Interviewer: What is the target, and where does the binder sit?

Designer: It is a DUF433 domain-containing protein from Alphaproteobacteria. The site combines an exposed strand, which pairs with a strand of our 71-residue minibinder, and a neighboring surface of helices and loops. All structures and binding effects here are computed estimates, untested by experiment.

Interviewer: The target sequence is: MGVAADMLKPTEAAVVARVALRDVNRVIDERILPEGFFSLDDGRRVAAAACTLIAFYFDSARRLTSEERLFAIREVGARLSRSRAHAFSSVLDEDWTVRDEFLTIDFAPFVRRTKERMDRLAAARDLITSDPEILGGAPIVRGTRIPAYDVAACVAAALPTKRILEAYPTLDADKVELAALYAEANPVRGRPRSSDPLPAGAVLVAERKTPRRGKGG

The starting binder, our first parent sequence, is: MSSRELLREAERLLERFGYEAQIYETEDGFILVGARPERGRRVRLFFARANGERQLRVLEALFERLERAAQ

Co-folded model of the target and the binder:
């Protein structure tokens, strides 16, 4: 499963930049991202490199003015656009310092974090697979029949990793983390995961309903 | 444990924690789709026949955490 190397869904960008989805949408809506870093042609898309700018914008909000933040984003954005480094592996060797008189802003930590997060997203995509013959094509952990979203639900509920691994002994802590990352990057259309379609051939075998409570008879 | 025993234990957990739910059998195991009335919280889990007892223990822990979060 591949994703276009330079463009992410907003949910993927949120995972990479470690911000809320609304924050990704905000930087697009308010023109905080330079126009070369997003596309609206077929749904919103965000350049992977823009995640560096997004992370900086929100991390710097308590320390820098809006004008200083936008200046730095424009300067780093211009450098990212001119860079011959099409993969983040070579981007870390470049100078990511922005200077304006006495102010020096070092973007290198944000570039490094973005690279690390992109690598983790890629690892999650490699780990999670779909086979139409397994659970109706639901995303599973490769080499198992374990649904990625079930593992992710346990993580979202804050179950300790040890408890999760007791139920899924073929996994390890890294795979649990990657399944959760995958689910955050690929949420089911803004609905709770419990509303996903059922696999073909699923048969209702038990149902429990609580009768309506008659409070006032 | 057998598939019937697994279903009965899952139903006992649902009753204990007050969940409304449907359990569906698939070729690979069971899918539980549930919700707490009046809380709006929904849960969906797959559990395999071979790992059923372990997965029931995790299901119980998950419901306990979700109950606390709903308070």
């Amino acid at each position: 499963m591949g994703v276009a190397a330079d463009m992410l869904k907003p949910t993927e960008a949120a995972v990479v930049a470690r911000v809320a989805l609304r924050d990704v949408n905000r930087v697009i809506d308010e023109r905080i991202l330079p126009e070369g870093f997003f596309s609206l042609d077929d749904g919103r898309r965000v350049a992977a490199a823009a995640c560096t700018l997004i992370a900086f914008y929100f991390d710097s909000a308590r320390r820098l003015t809006s004008e200083e933040r936008l200046f730095a984003i424009r300067e780093v954005g211009a450098r990212l656009s001119r860079s011959r480094a099409h993969a983040f592996s070579s981007v870390l060797d470049e100078d990511w310092t922005v200077r304006d008189e006495f102010l020096t802003i070092d973007f290198a930590p944000f570039v490094r974090r973005t690279k690390e997060r992109m690598d983790r997203l890629a690892a999650a995509r490699d780990l999670i697979t779909s086979d139409p013959e397994i659970l109706g094509g639901a995303p599973i952990v490769r080499g198992t029949r374990i649904p990625a979203y079930d593992v992710a639900a346990c993580v979202a509920a804050a179950l300790p990793t040890k408890r999760i691994l007791e139920a899924y002994p073929t996994l390890d802590a890294d795979k649990v983390e990657l399944a959760a990352l995958y689910a955050e990057a690929n949420p089911v259309r803004g609905r709770p995961r419990s509303s996903d379609p059922l696999p073909a051939g699923a048969v209702l075998v038990a149902e429990r309903k609580t009768p309506r409570r008659g409070k006032g008879g | 444990m057998s598939s019937r025993e697994l279903l009965r234990e899952a139903e006992r957990l649902l009753e204990r924690f007050g969940y409304e739910a449907q359990i569906y059998e698939t070729e690979d195991g069971f899918i539980l789709v549930g919700a707490r009335p009046e809380r709006g919280r929904r849960v969906r889990l797959f559990f395999a026949r071979a790992n059923g007892e372990r997965q029931l223990r995790v299901l119980e822990a998950l419901f306990e955490r979700l109950e606390r979060a709903a308070q």

Take R44->L with F46->R. Binder R44 hydrogen-bonds to the backbone of target D196 and P197, while F46 rests against target L135 and P147 and bonds through its backbone to D150. True or false: this pair would favor binding.

Designer: False; it is predicted to disfavor binding. The variant has no reliable modeled placement, and neither mutation can be blamed separately.

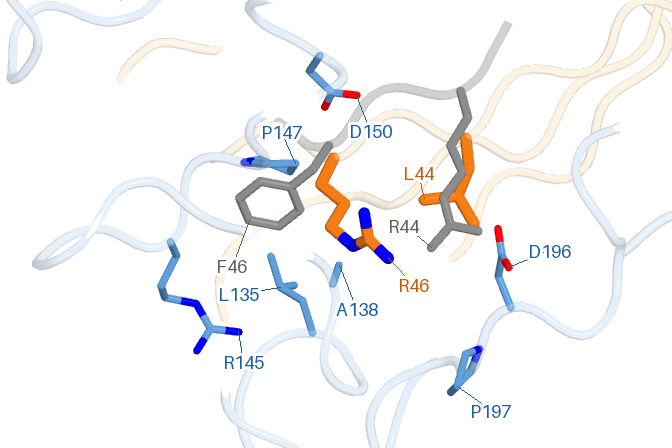
Binder F46->R and R44->L, with old side chains gray, new ones orange, and target residues including L135, P147 and D196 blue. In every panel, a dashed line is a polar contact in that particular model; the text counts only contacts that most of the models share.

Interviewer: Consider E11->M with A69->R. E11, in the binder's first helix, touches target A206; A69, in its second, has no steady contact. Is this a better binder?

Designer: Yes, it is predicted to be better, and becomes the parent sequence. M11 lies along target A206, E207 and R208, and R69 hydrogen-bonds to the backbone of target A156. Binder E20 gains a hydrogen bond to target T210, while Q22 loses its bond to E207. Either long side chain could help by extending the interface.

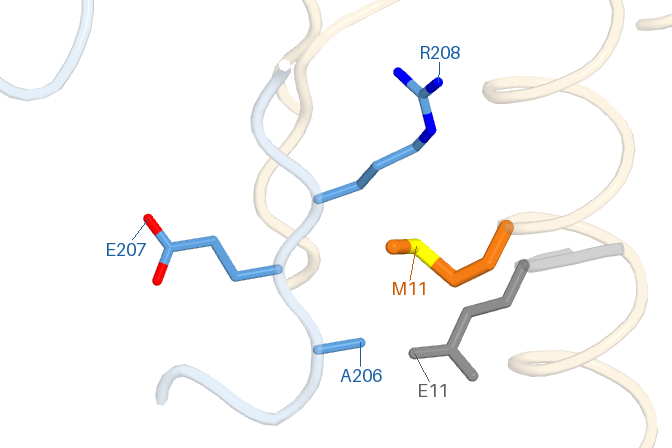
Binder E11->M beside target A206, E207 and R208.

Interviewer: In this parent, R44 on the binder's third strand bonds to the backbone of target P197. After R44->F, does binding go down?

Designer: Yes, predicted binding drops sharply, with no dependable bound arrangement. Phenylalanine cannot donate the hydrogen bond that arginine offers a backbone carbonyl, which may be why.

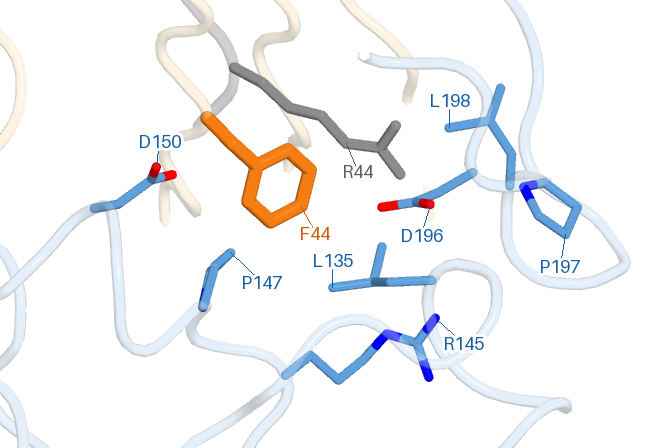
Binder R44->F near target D196, P197 and L198.

Interviewer: True or false: R44->L alone, replacing that same partner of target P197, would favor binding.

Designer: False; it is expected to disfavor binding strongly, and placement is again uncertain. Both aromatic and aliphatic replacements fare badly, suggesting that this spot needs polar chemistry.

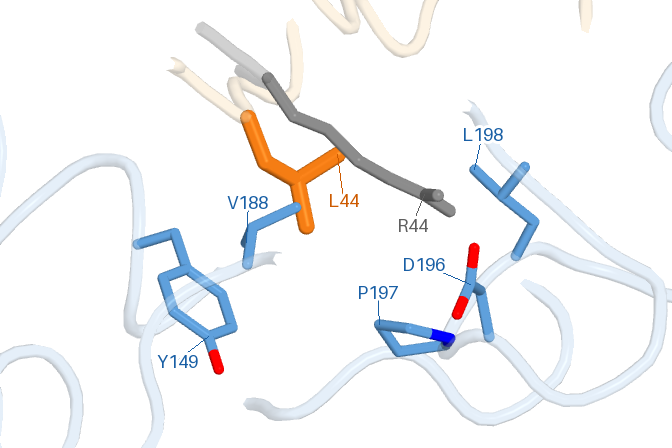
Binder R44->L near target D196, P197 and L198.

Interviewer: A21, on the binder's first strand, pairs backbone to backbone with target R208. Is the A21->E variant a better binder?

Designer: No, it is predicted to be poorer. No trustworthy pose emerges, so the contacts leave the loss unexplained.

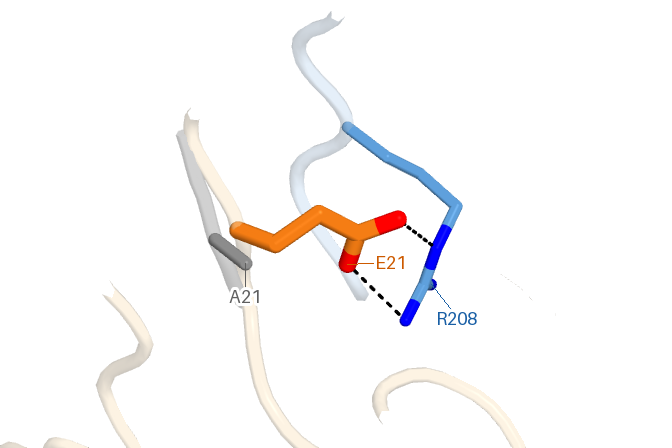
Binder A21->E beside target R208.

Interviewer: Binder loop residue D28 forms a salt bridge with target R145. Does D28->E lower binding?

Designer: No, predicted binding stays level, and the parent keeps D28. Glutamate preserves the bridge, and binder Q22 regains its bond to target E207. The loop apparently accommodates either length of acid.

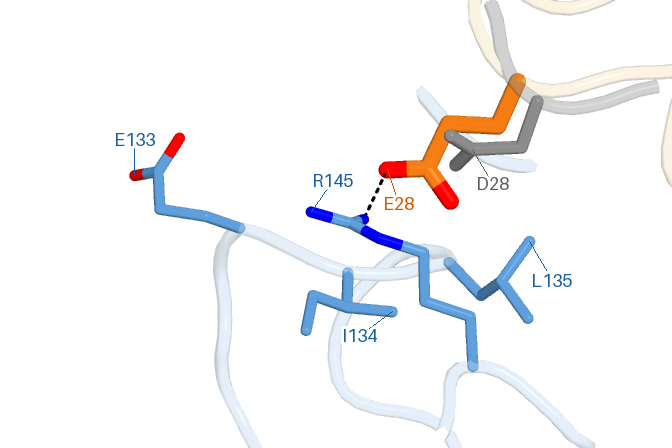
Binder D28->E near target L135 and R145.

Interviewer: Now E20->D with I23->Q, on the binder's first strand. E20 contacts target K209 and hydrogen-bonds to T210; I23 packs against target V205 and A206 and pairs with their backbone. True or false: these would favor binding.

Designer: False; computed binding is far worse, without a credible pose. A shorter acid may miss target T210, or glutamine may suit the nonpolar patch poorly.

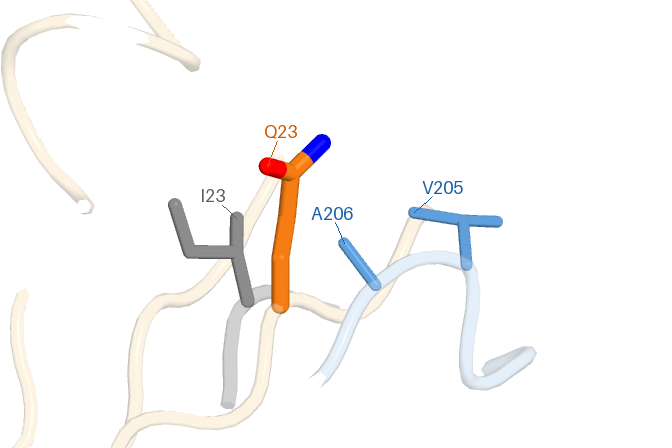
Binder I23->Q beside target V205 and A206.

Interviewer: Suppose E20->D comes with L7->F. Binder E20 meets target K209 and T210, and L7, in the first helix, touches target V205. Is that variant better?

Designer: No, it is predicted to bind less well, and its placement is unresolved. The shortened acid is a suspect in both pairs, but neither isolates it, and the ring might crowd target V205.

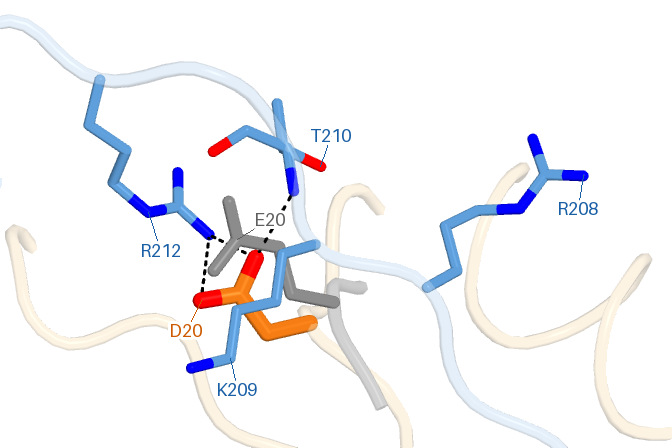
Binder E20->D near target R208, K209 and T210.

Interviewer: V58, in the binder's second helix, touches target A167. Does binding fall after V58->L?

Designer: No, predicted binding rises, and L58 joins the parent sequence. It keeps target A167 and also reaches C154 and Y168. Leucine's extra length probably fills a hydrophobic recess that valine leaves partly empty.

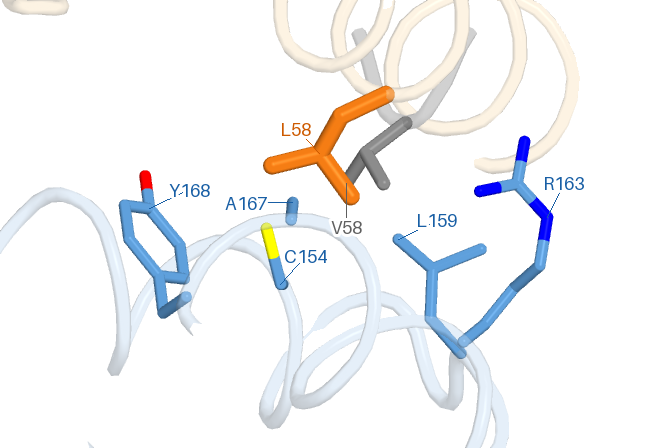
Binder V58->L among target C154, A167 and Y168.

Interviewer: Take E20->H with L58->F. Binder E20 contacts target K209 and T210, while L58 meets C154, A167 and Y168. True or false: the pair would favor binding.

Designer: False; it is predicted to weaken binding greatly, leaving no convincing pose. Phenylalanine may be too bulky for the recess, although histidine could also be responsible.

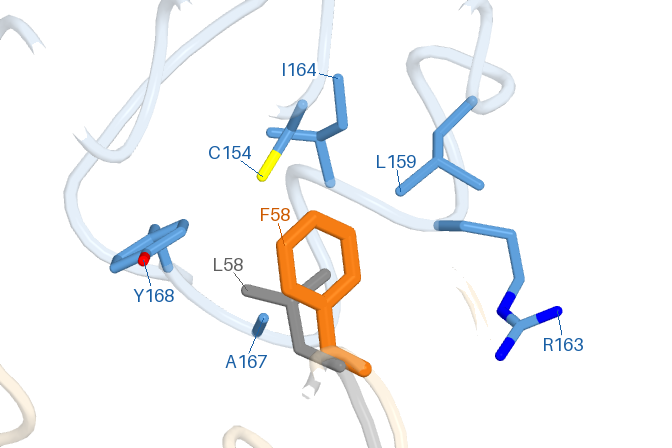
Binder L58->F among target C154, I164, A167 and Y168.

Interviewer: F46, on the binder's third strand, lies against target L135 and P147, with a backbone bond to D150. Is the F46->E variant better?

Designer: No, it is far poorer in the prediction. E46 retains the backbone bond and target L135 but loses P147, and packing shifts elsewhere. The likely cost is putting a negative charge on a nonpolar patch beside the target's acidic D150.

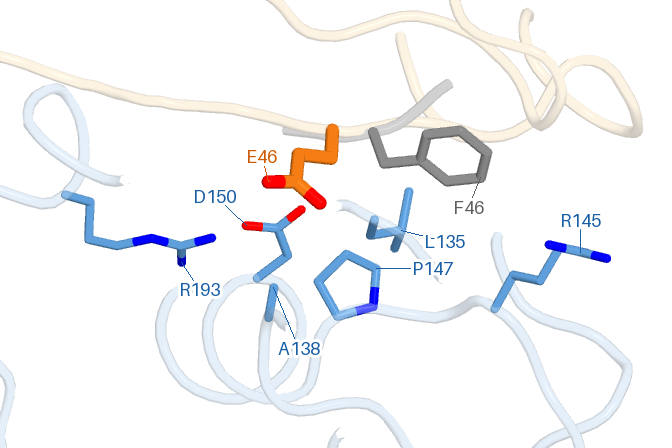
Binder F46->E near target L135, P147 and D150.

Interviewer: R54, in the binder's second helix, only grazes target E166, A167 and P169. Does R54->A reduce binding?

Designer: No, modeled binding is about the same, and R54 stays. Alanine rests on target A167, and binder L58 picks up target I164. The arginine's charge seems to contribute little.

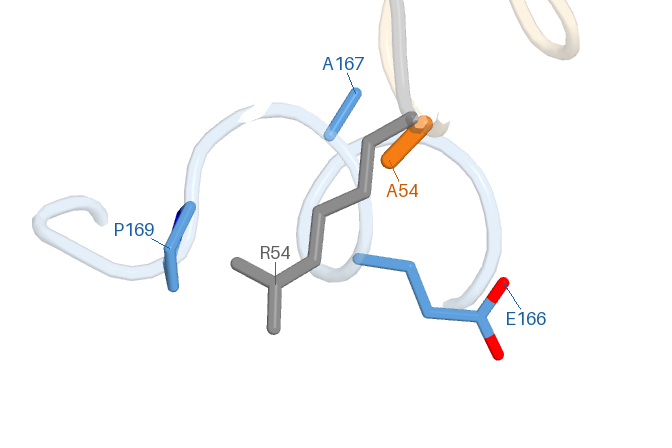
Binder R54->A beside target E166, A167 and P169.

Interviewer: Consider Q22->E with L58->V. Binder strand residue Q22 touches target L204 and E207; L58 touches target C154, A167 and Y168. True or false: these would favor binding.

Designer: False; they are expected to disfavor it. E22 keeps target L204 but brings a like charge near E207, and V58 retains only A167. Undoing the helpful leucine probably costs something, and repulsion may add to it.

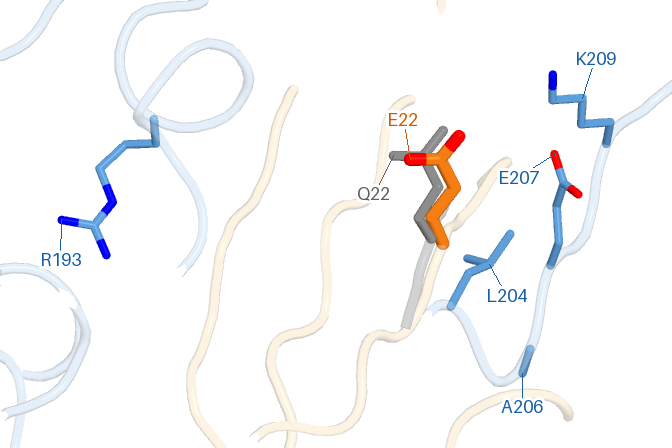
Binder Q22->E near target L204 and E207.

Interviewer: L14, in the binder's first helix, just brushes target R208. Does binding drop with L14->E?

Designer: Yes, steeply, according to the prediction. E14 still hardly reaches target R208, while binder M11 loses target E207 and R208, and R44 loses its bond to D196, despite some packing gains elsewhere. Leucine may support the binder's own fold, holding other residues in position.

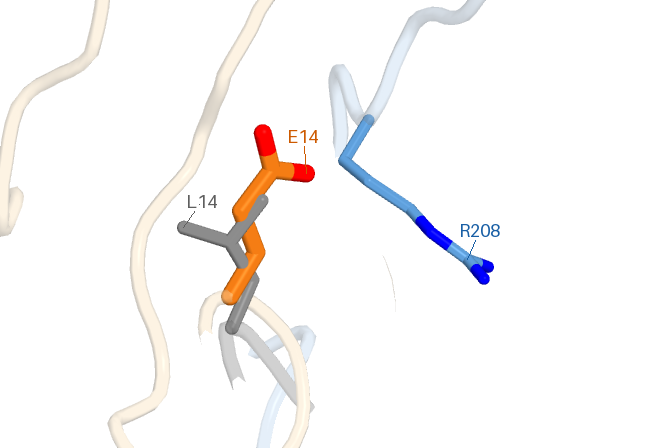
Binder L14->E near target R208.

Interviewer: Now A21->E with R44->H. Binder A21 pairs with the backbone of target R208, and R44 bonds to that of D196 and P197. True or false: this would favor binding.

Designer: False; computed binding is worse. E21 adds a salt bridge to target R208, but H44 gives up arginine's bonds and merely skims target D150. Binder M11 also loses target E207 and R208. These losses plausibly outweigh the new bridge.

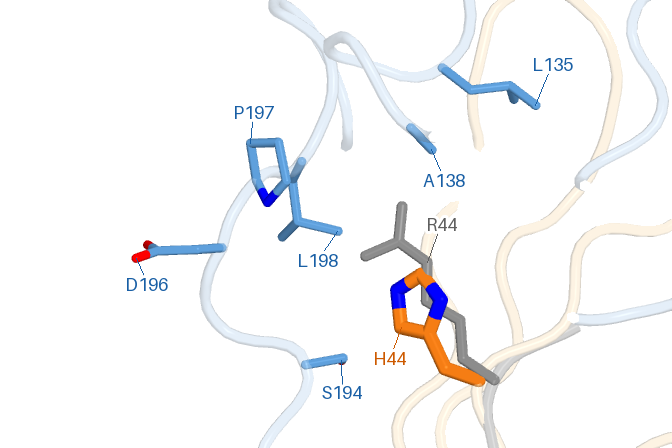
Binder R44->H near target D196, P197 and L198.

Interviewer: What about R44->E alone, replacing the arginine bonded to target D196 and P197? Is that a better binder?

Designer: No, it is predicted to be poorer. E44 loses those bonds and makes only glancing contact with target D150. Every replacement tried here lacks arginine's long reach as a hydrogen-bond donor, a likely common cause.

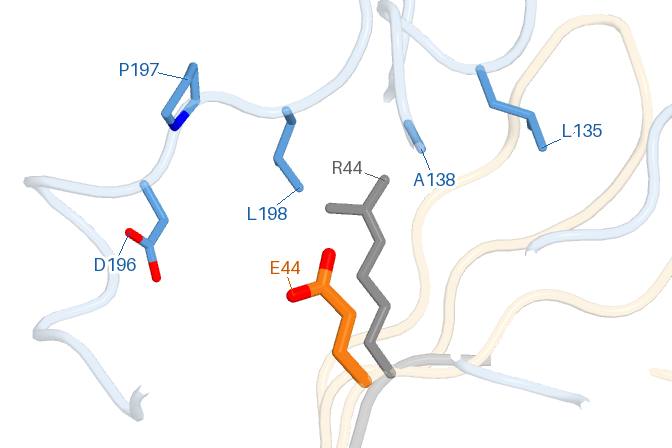
Binder R44->E near target D196, P197 and L198.

Interviewer: L59, in the binder's second helix, has no consistent target contact. Does L59->F lower binding?

Designer: No, predicted binding rises greatly, and F59 enters the parent sequence. The ring only brushes target D150 and Y168, but binder L58 gains target I164 and L62 gains C154, while M11 loses E207. Direct contact hardly explains so large a gain; the ring may seat the helix better.

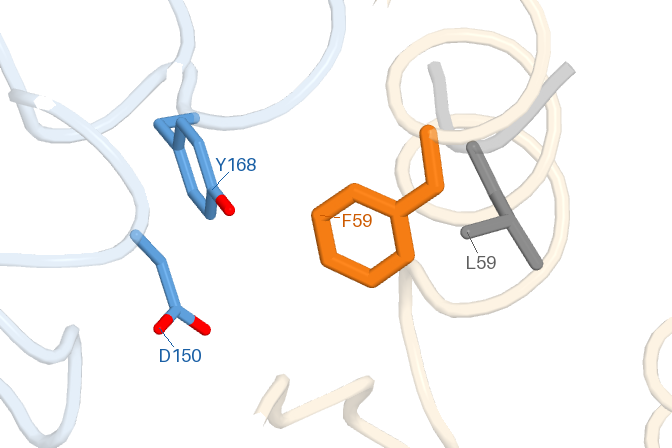
Binder L59->F near target D150 and Y168.

Interviewer: Take E20->L with I31->R. Binder E20 contacts target K209 and bonds to T210; I31, on the second strand, touches target L135, L198 and P199. True or false: these would favor binding.

Designer: False; expected binding is essentially unchanged, so neither is kept. L20 keeps the packing without the hydrogen bond, and R31 only grazes target A138 and L198. Binder E15 loses target R208, and R44 its bond to P197. The contacts do not explain why these losses are tolerated.

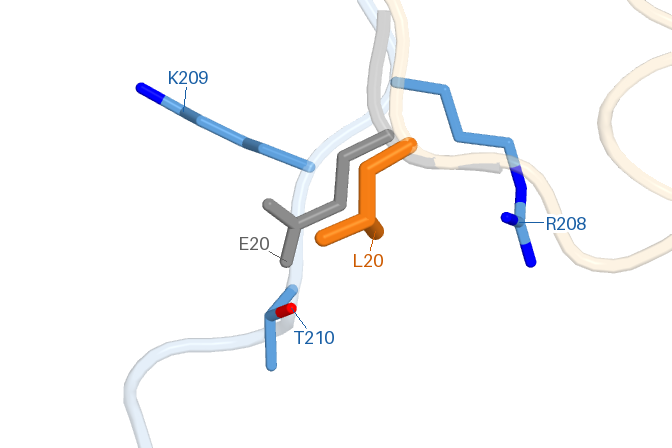
Binder E20->L beside target R208, K209 and T210.

Interviewer: Which design is best overall?

Designer: The one carrying E11->M, V58->L, L59->F and A69->R, predicted to bind far better than the start, with a confidently modeled interface. Its sequence is: MSSRELLREAMRLLERFGYEAQIYETEDGFILVGARPERGRRVRLFFARANGERQLRLFEALFERLERRAQ

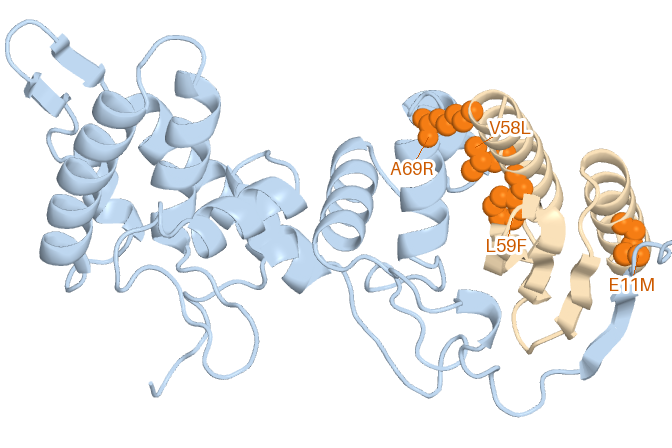
The whole final complex, with the target pale blue, the binder pale orange, and side chains that differ from the start as orange spheres.

Interviewer: What does this target want from a binder?

Designer: The predictions favor a strand whose backbone, at binder A21, I23 and E25, pairs with the target between V203 and R208, with nonpolar L7 and F30 covering target V205. Nearby, they favor arginine at binder position 44 for the backbone of target D196 and P197, a hydrophobic ring at 46 for target L135 and P147, and either acid at 28 for target R145.

On the binder's second helix, they favor leucine at 58, reaching target C154, I164, A167 and Y168, with phenylalanine beside it at 59. Binder M11 and R69 are supported as a pair, while position 54 tolerates alanine.

They argue against replacing binder R44, shortening L58, or putting glutamate at 14, 21 or 46. Aspartate at 20, glutamate at 22, glutamine at 23 and phenylalanine at 58 are suspect only from paired mutations. Binder positions 14 and 59 scarcely touch the target, yet their hydrophobic side chains matter greatly to predicted binding.